# Side chains at the interface between a minibinder and ClpS

A valine in a surface loop lay at the centre of the site on the target, the ATP-dependent Clp protease adapter ClpS from Arachnia. Flanked by a proline and an asparagine, it was approached by all three helices of an 86-residue minibinder. Every structure and change in binding described here was predicted by computation, and none was measured.

Target sequence: MCPRPVPPPPRAAEEQPDSQVAVLESPLETPAEAWVTIVWDDPVNLMDYVTHVFCEYFGYPKPKSEELMLKVHTEGRAVVSAGNREAMERDVLAMQNYTLWATMEQQ

Starting binder sequence: GEDEISPAEEKYLKKVVALLKKRLKWSYKAYGAKTVDEAVVRMLKQKLAKLKKVIKEHPGIAKYLKAHYRYVKKTLMVLLKQMAAQ

Backbone model:
């Protein structure tokens, strides 16, 4: 099971259910600020380690972290977070600090 | 012990090494390396050093970090063994 720290209350992103699904329904997103963090498959990264990094850093429930890890493993990469440029810069650096292969890109 | 590499594990880790060489085939000079093998060695050593810091900084997942560290170390040992046999 993932460690269960008590993270600080997240911003409104938690309060926007279906954000991924609603991308097509929400024209209010800021085009210049629509960035994602991508984690790439790295043969030396154990699947359980990657899962627990996602749980630890993002506070995701274990099933979501496993789904993302499986996308990395099976599809070669996964979008693990989305937000403005500065937020994704922080997420990329955090993933790299955990020794994951991570990049960011504008959508 | 726990650092021992079984024949089955070695076979698997050889595949991991081959994939790492493929990944760095066109970018090995960015690691200051003269060969792809040297670049993979440097990359794995850098990862081990950083994992030691992460273990100290994140005790909540230390069990998973230590298992991961051992795995990366075994991968490096397999590569070094291959290089010594050349």
């Amino acid at each position: 099971m993932c460690p269960r720290p008590v993270p600080p209350p997240p911003r409104a992103a938690e309060e926007q259910p279906d954000s991924q699904v609603a991308v097509l329904e929400s024209p209010l997103e800021t085009p210049a600020e629509a960035w994602v963090t991508i984690v790439w498959d790295d043969p030396v990264n154990l699947m359980d380690y990657v899962t627990h990094v996602f749980c630890e850093y993002f506070g995701y429930p274990k099933p979501k972290s496993e789904e993302l890890m499986l996308k990395v493993h099976t599809e070669g990469r996964a979008v693990v977070s989305a937000g403005n440029r500065e937020a994704m810069e922080r997420d990329v650096l955090a993933m790299q600090n955990y020794t994951l292969w991570a990049t960011m890109e504008q959508q | 012990g726990e650092d021992e590499i079984s024949p089955a594990e070695e076979k698997y880790l050889k595949k991991v090494v081959a994939l790492l060489k493929k990944r760095l085939k066109w970018s090995y000079k960015a690691y200051g390396a003269k060969t792809v093998d040297e670049a993979v060695v440097r990359m794995l050593k850098q990862k081990l050093a950083k994992l030691k810091k992460v273990i100290k900084e994140h005790p909540g997942i230390a069990k998973y970090l230590k298992a991961h560290y051992r795995y990366v170390k075994k991968t490096l040992m397999v590569l070094l063994k291959q290089m010594a046999a050349q």

The site comprised the target loop from D42 to L46, with V44 in the middle, a helical face bearing D48, Y49, H52 and E56, and a stretch from Q96 to W101. Each variant was made from, and compared with, the best design so far, called the working design.

## Around the target's central loop

L51V shortened a leucine in binder helix 2 that rested against target T99. The substitution was expected to reduce affinity and was not kept. No reliable pose emerged, so the new contacts were unknown, but valine may have been too short to fill the leucine's space.

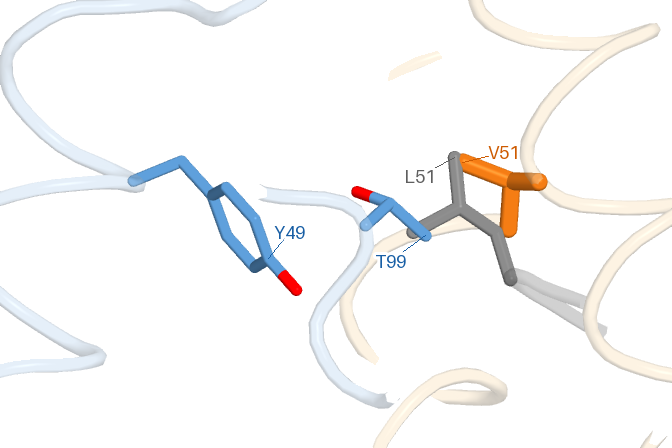
L51V beside target Y49 and T99, with the old side chain gray, the new one orange and target residues blue. Each close-up shows one of several predicted models, with close polar atoms joined by dashes; the text goes by what most predictions agree on, which may be fewer bonds.

In helix 3, H68N replaced a histidine that hydrogen-bonded to target N45 and lay against N45 and Y49. The modelled interface improved greatly, and this variant became the working design. The asparagine retained those contacts and added hydrogen bonds to the backbone of target V44 and L46. The pose also shifted, and binder I61 met target Y98. A compact amide can both donate and accept hydrogen bonds, and it probably fitted the edge of this loop better than the histidine ring had.

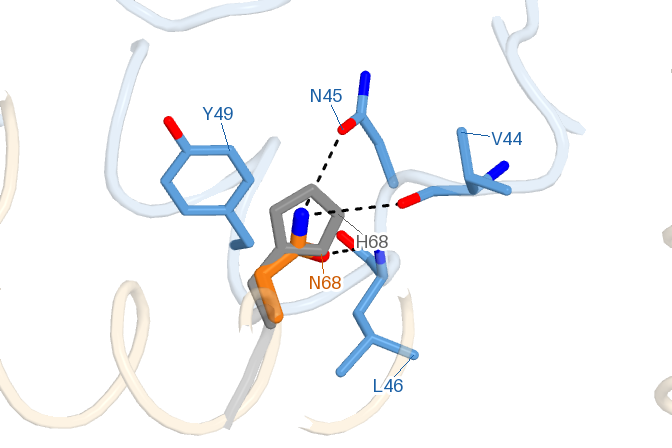
H68N among target V44, N45, L46 and Y49, with the old binder laid onto the new pose.

R23F exchanged a helix 1 arginine, which formed a salt bridge with target D42 and leaned on W101, for phenylalanine. Predicted affinity fell sharply, so arginine stayed. The ring touched target P7 and W101 but could not pair with D42. The lost charge need not have been the cause, since a broad, rigid ring may simply have fitted poorly here.

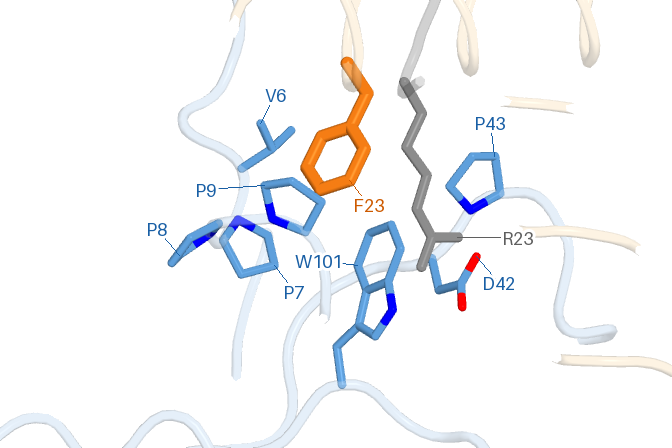
R23F near target P7, D42, P43 and W101.

Next along the helix, L24A trimmed a leucine with no persistent target contact. The modelled interface was about as good as before, and the substitution was not carried forward. Alanine made no lasting contact either. Elsewhere, binder R23 traded its salt bridge with target D42 for a hydrogen bond to the D41 backbone, and binder K50 gained one to the backbone of target Q96. That salt bridge therefore appeared replaceable.

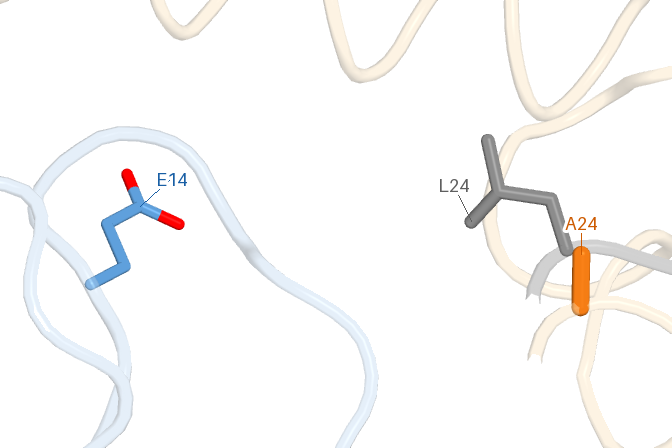
L24A with target E14.

Y71L removed a helix 3 tyrosine that covered target P43, V44 and L46 and hydrogen-bonded to the P43 backbone. This was expected to reduce affinity severely, and the variant was set aside. It could not be placed on the target with confidence. Leucine preserved hydrophobic character but offered neither a flat ring nor a hydroxyl, a combination that had probably let tyrosine engage both the side chains and the backbone of the loop.

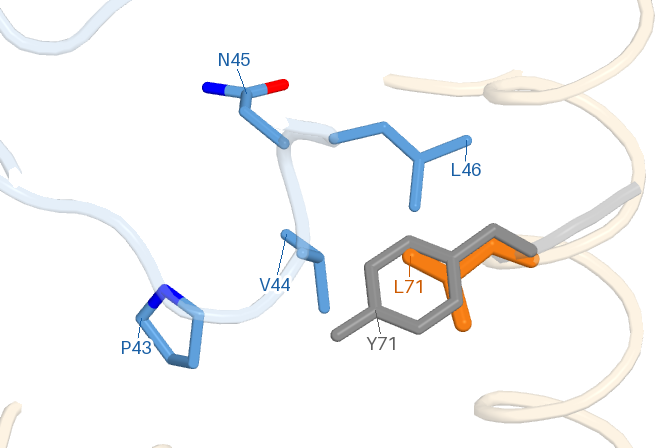
Y71L against target P43, V44, N45 and L46.

## Helix 1 and its neighbours near target P43 and W101

W26G removed a tryptophan that sat in the binder loop after helix 1 and had no stable contact with the target. The change was expected to enhance affinity, and it entered the working design. Glycine had no such contact either, so the contacts did not explain the gain. Its wider range of backbone angles may have eased the turn between helices.

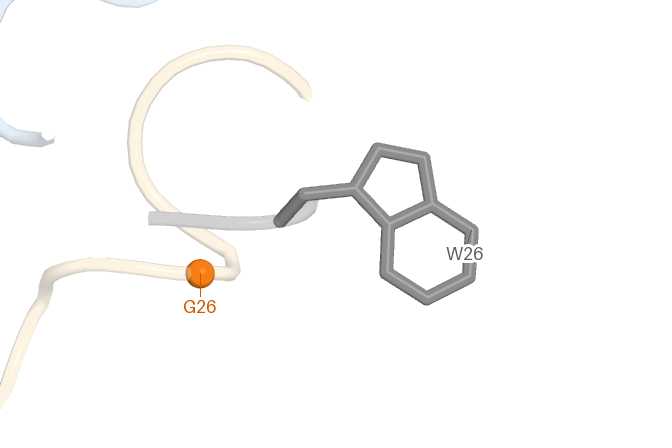
W26G, with no target residue close enough to be drawn.

R23K and L44Y were introduced together. In the working design, binder R23 now only rested on target W101, while binder L44 in helix 2 touched target V44. The modelled interface deteriorated badly, and neither substitution was kept. Lysine lay against target P43 and W101, and tyrosine still met V44. Binder Y71 gained contact with target N45, but binder L51 and I61 parted from target Y49 and H52, respectively, and binder N68 lost its hydrogen bond to the V44 backbone. The larger tyrosine may have disturbed the fit, although its effect could not be separated from that of the lysine.

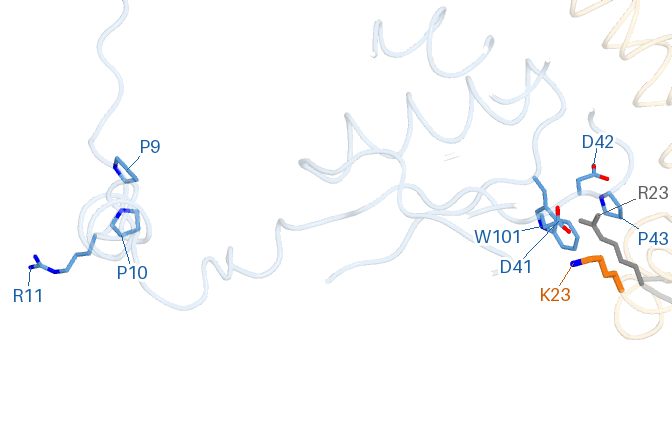
R23K near target D41, D42, P43 and W101.

L19V shortened a helix 1 leucine that touched target P43. Expected affinity hardly moved, and leucine was retained. Valine still reached the proline, although binder L20 lost touch with target V44. This contact with P43 apparently did not require the full length of a leucine.

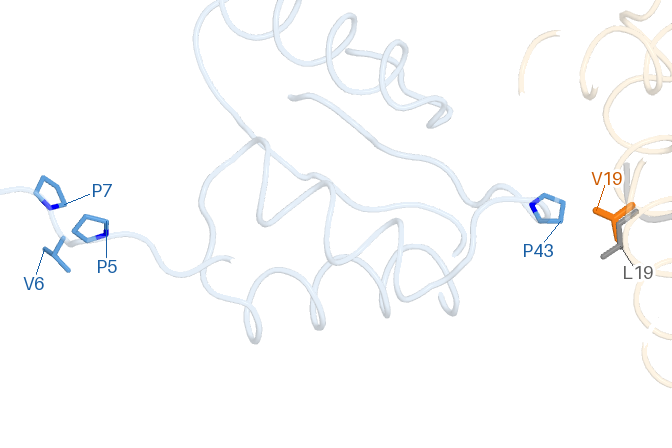
L19V beside target P5, V6, P7 and P43.

R23T put a small, uncharged residue in place of the arginine lying on target W101. The modelled interface neither improved nor deteriorated appreciably, leaving the working design as it was. Threonine maintained the W101 contact, which suggested that position 23 needed neither length nor positive charge. Aromatic bulk thus became the likelier explanation for the phenylalanine result.

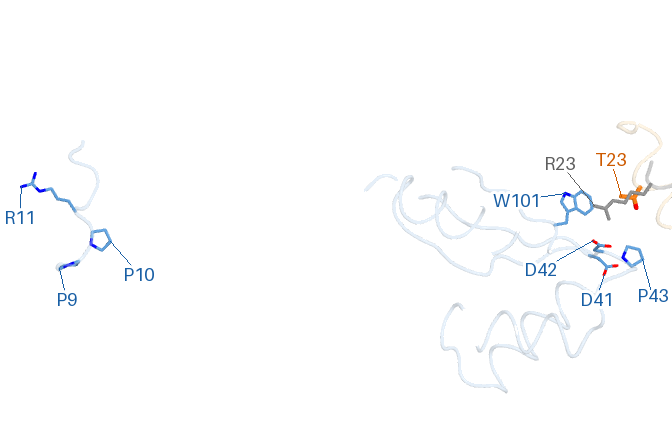
R23T near target D41, D42, P43 and W101.

R23Y replaced the same arginine beside target W101, while H58Y replaced a binder loop histidine that touched and hydrogen-bonded to target Y98. Together they were expected to reduce affinity greatly, and both were dropped. Binder Y23 hydrogen-bonded to target D41 and contacted P43 and W101. Binder Y58 stayed against target Y98 but directed its hydrogen bond to N97. As with R23K and L44Y, binder L51 and I61 left target Y49 and H52, and the bond from binder N68 to the V44 backbone disappeared. A ring at position 23 was again a plausible cause, though H58Y could also have contributed.

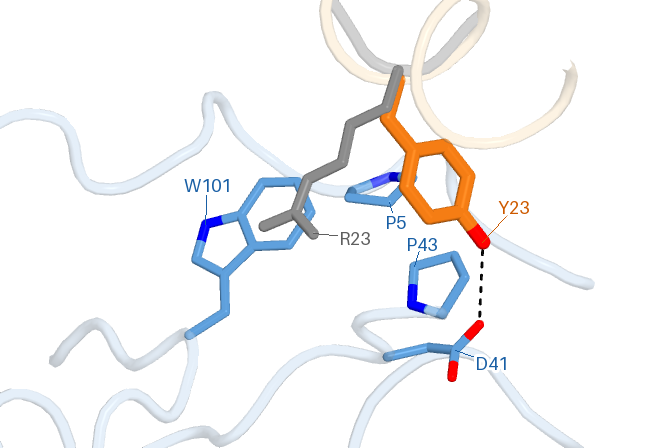
R23Y with target P5, D41, P43 and W101, the old binder superposed on the new pose.

## The central loop and the flank around target T99

N68I and Y71T altered helix 3. Binder N68 had hydrogen-bonded to target N45 and the backbone of V44 and L46 while touching Y49, and binder Y71 had covered target P43, V44 and L46 while bonding to the P43 backbone. A steep loss of predicted affinity followed, and the pair was rejected. There was no dependable pose to inspect. An isoleucine side chain cannot form hydrogen bonds and threonine has far less reach than tyrosine, so either or both may have loosened the hold on the loop.

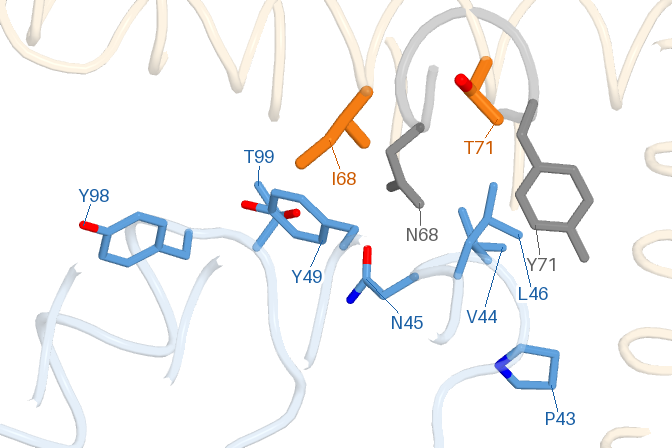
N68I and Y71T with target P43 to L46, Y49, Y98 and T99.

L20A was combined with K50R. The helix 1 leucine had contacted target P43 and V44, and the helix 2 lysine had rested on target T99 and hydrogen-bonded to the Q96 backbone. The modelled interface improved, and both substitutions joined the working design. Alanine only grazed P43 and V44, while arginine lay along N97 and T99 without the Q96 bond. Binder V54 and Y71 gained contacts with target N97 and N45, respectively, although binder N68 lost its bond to the V44 backbone. Less bulk at position 20 or a broader side chain at 50 may have helped the helices settle, but neither was tested alone.

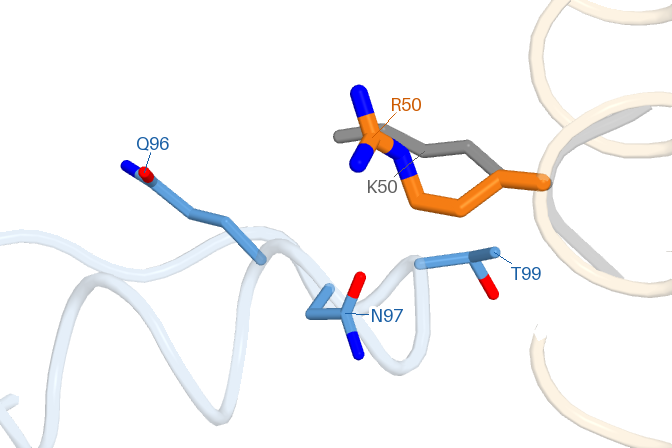
K50R beside target Q96, N97 and T99.

L19K brought a charge to the helix 1 position where leucine touched target P43. Affinity was expected to stay about the same, and the substitution was not adopted. Lysine also lay against the proline, probably because the hydrocarbon part of its side chain could stand in for leucine.

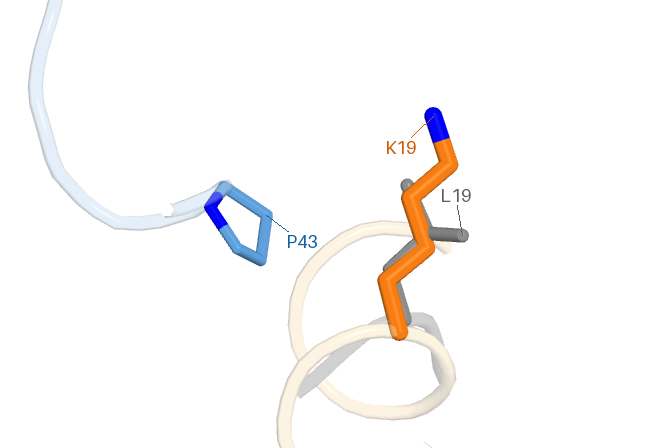
L19K against target P43.

R23W and R50H replaced two binder arginines. At this stage R23 formed a salt bridge with target D42 and touched W101, while R50 lay on target N97 and T99. The modelled interface deteriorated sharply, so both arginines remained. Tryptophan contacted target P10, D41, P43 and W101, and histidine met target M1 in place of N97 and T99. Binder Y31 picked up target P5, while binder K47 and Y64 lost their packing against target T99 and D48, respectively. The result was consistent with poor tolerance of rings at position 23, but the thinner packing around T99 offered another explanation.

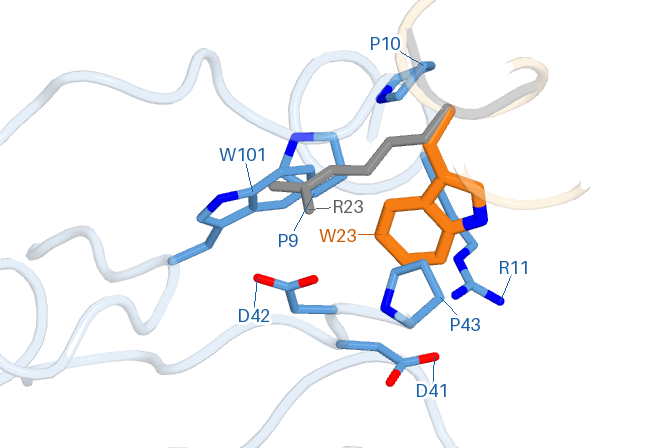
R23W among target P10, D41, D42, P43 and W101, with the old binder laid onto the new pose.

## The helical face around target H52

Y64W enlarged a helix 3 tyrosine that spanned target D48, Y49 and H52 and hydrogen-bonded to H52. Little change in affinity was predicted, and tyrosine stayed. Tryptophan reproduced all of these contacts, presumably because it too combines a broad aromatic surface with a hydrogen-bond donor.

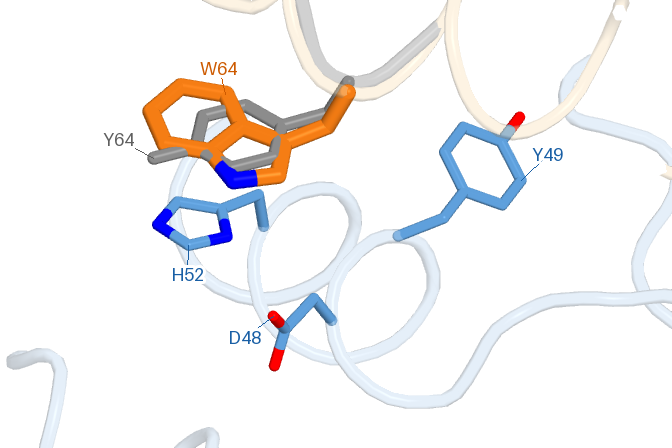
Y64W against target D48, Y49 and H52.

I61F enlarged a binder loop isoleucine that touched target E56, while Y64S removed the ring lying across target D48, Y49 and H52. The pair was expected to reduce affinity by a wide margin and was discarded. Phenylalanine reached H52 and E56, but serine only touched H52, without a hydrogen bond. Binder H58 lost both its packing and its hydrogen bond with target Y98, and binder R50 left target N97. Loss of aromatic cover at position 64, crowding at 61, or both could have been responsible.

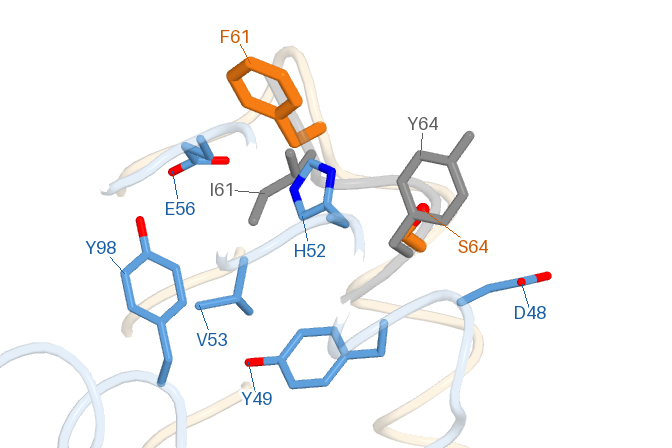
I61F and Y64S with target D48, Y49, H52, V53, E56 and Y98.

## The rim beside target P43, V44 and T99

V16I slightly lengthened a helix 1 valine that met target P43. The modelled interface was essentially unchanged, and the working design kept valine. Isoleucine touched the same proline and found no new partner, so its extra carbon seemed to be tolerated without adding anything useful.

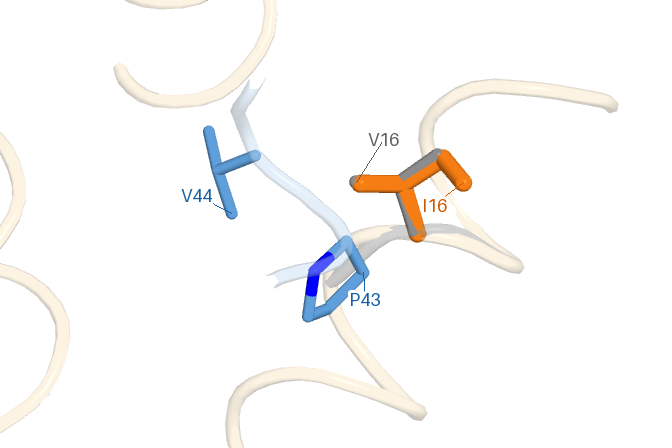
V16I beside target P43 and V44, with the old binder overlaid on the new pose.

L44I and R50K both fell in helix 2, where binder L44 touched target V44 and binder R50 lay against target N97 and T99. Expected affinity remained much the same, and neither was carried forward. Isoleucine preserved the V44 contact, while lysine stayed on T99 and exchanged the N97 contact for a hydrogen bond to the Q96 backbone. Binder K47 switched a hydrogen bond from target N45 to the V44 backbone. These exchanges may have balanced out, which cautioned against crediting arginine alone for the earlier gain from L20A and K50R.

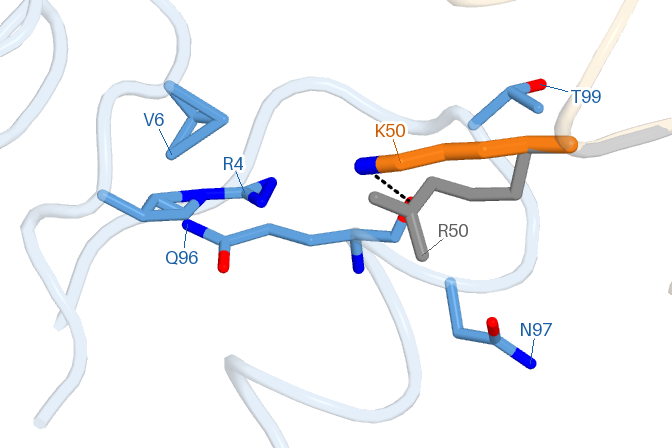
R50K near target Q96, N97 and T99, with the old binder laid onto the new pose.

## The interface as a whole

The best design overall carried L20A, W26G, K50R and H68N, which together were expected to enhance affinity greatly over the starting binder. Its interface was predicted with confidence.

Final binder sequence: GEDEISPAEEKYLKKVVALAKKRLKGSYKAYGAKTVDEAVVRMLKQKLARLKKVIKEHPGIAKYLKANYRYVKKTLMVLLKQMAAQ

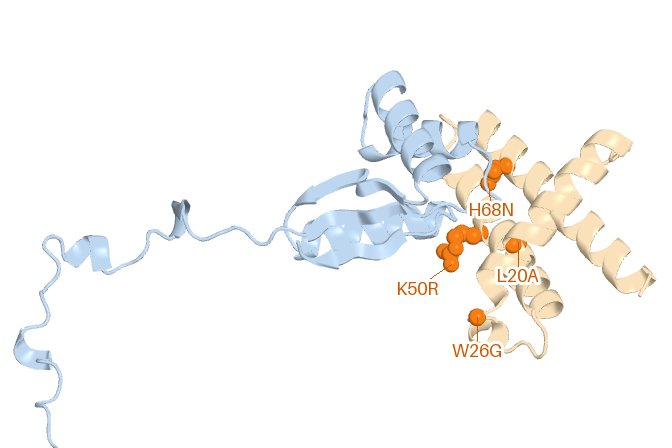
The whole final complex, with the target pale blue, the binder pale orange and the side chains that differ from the start as orange spheres.

Above all, the predictions favored side chains that could hydrogen-bond to the backbone of the target's P43 to L46 loop while fitting closely against it: a compact asparagine at binder position 68 and a tyrosine at 71. Beside target T99, they preferred leucine to valine at position 51 and accommodated arginine or lysine at 50. On the target's helical face, tyrosine and tryptophan served similarly at position 64, pointing to an aromatic residue able to bond to H52. Binder K47 linked target D42, N45 and T99, and binder H58 held target Y98, although the former was never varied and the latter never varied alone.

The predictions were more permissive along helix 1, accepting valine or isoleucine at 16, leucine, valine or lysine at 19, alanine at 20 alongside R50, and arginine or threonine at 23. In the following loop, they favored glycine over tryptophan at 26. They argued against an aromatic ring at position 23, shortening the leucine at 51 and giving up the tyrosine at 71, and, on the evidence of paired substitutions only, against isoleucine at 68 or serine at 64.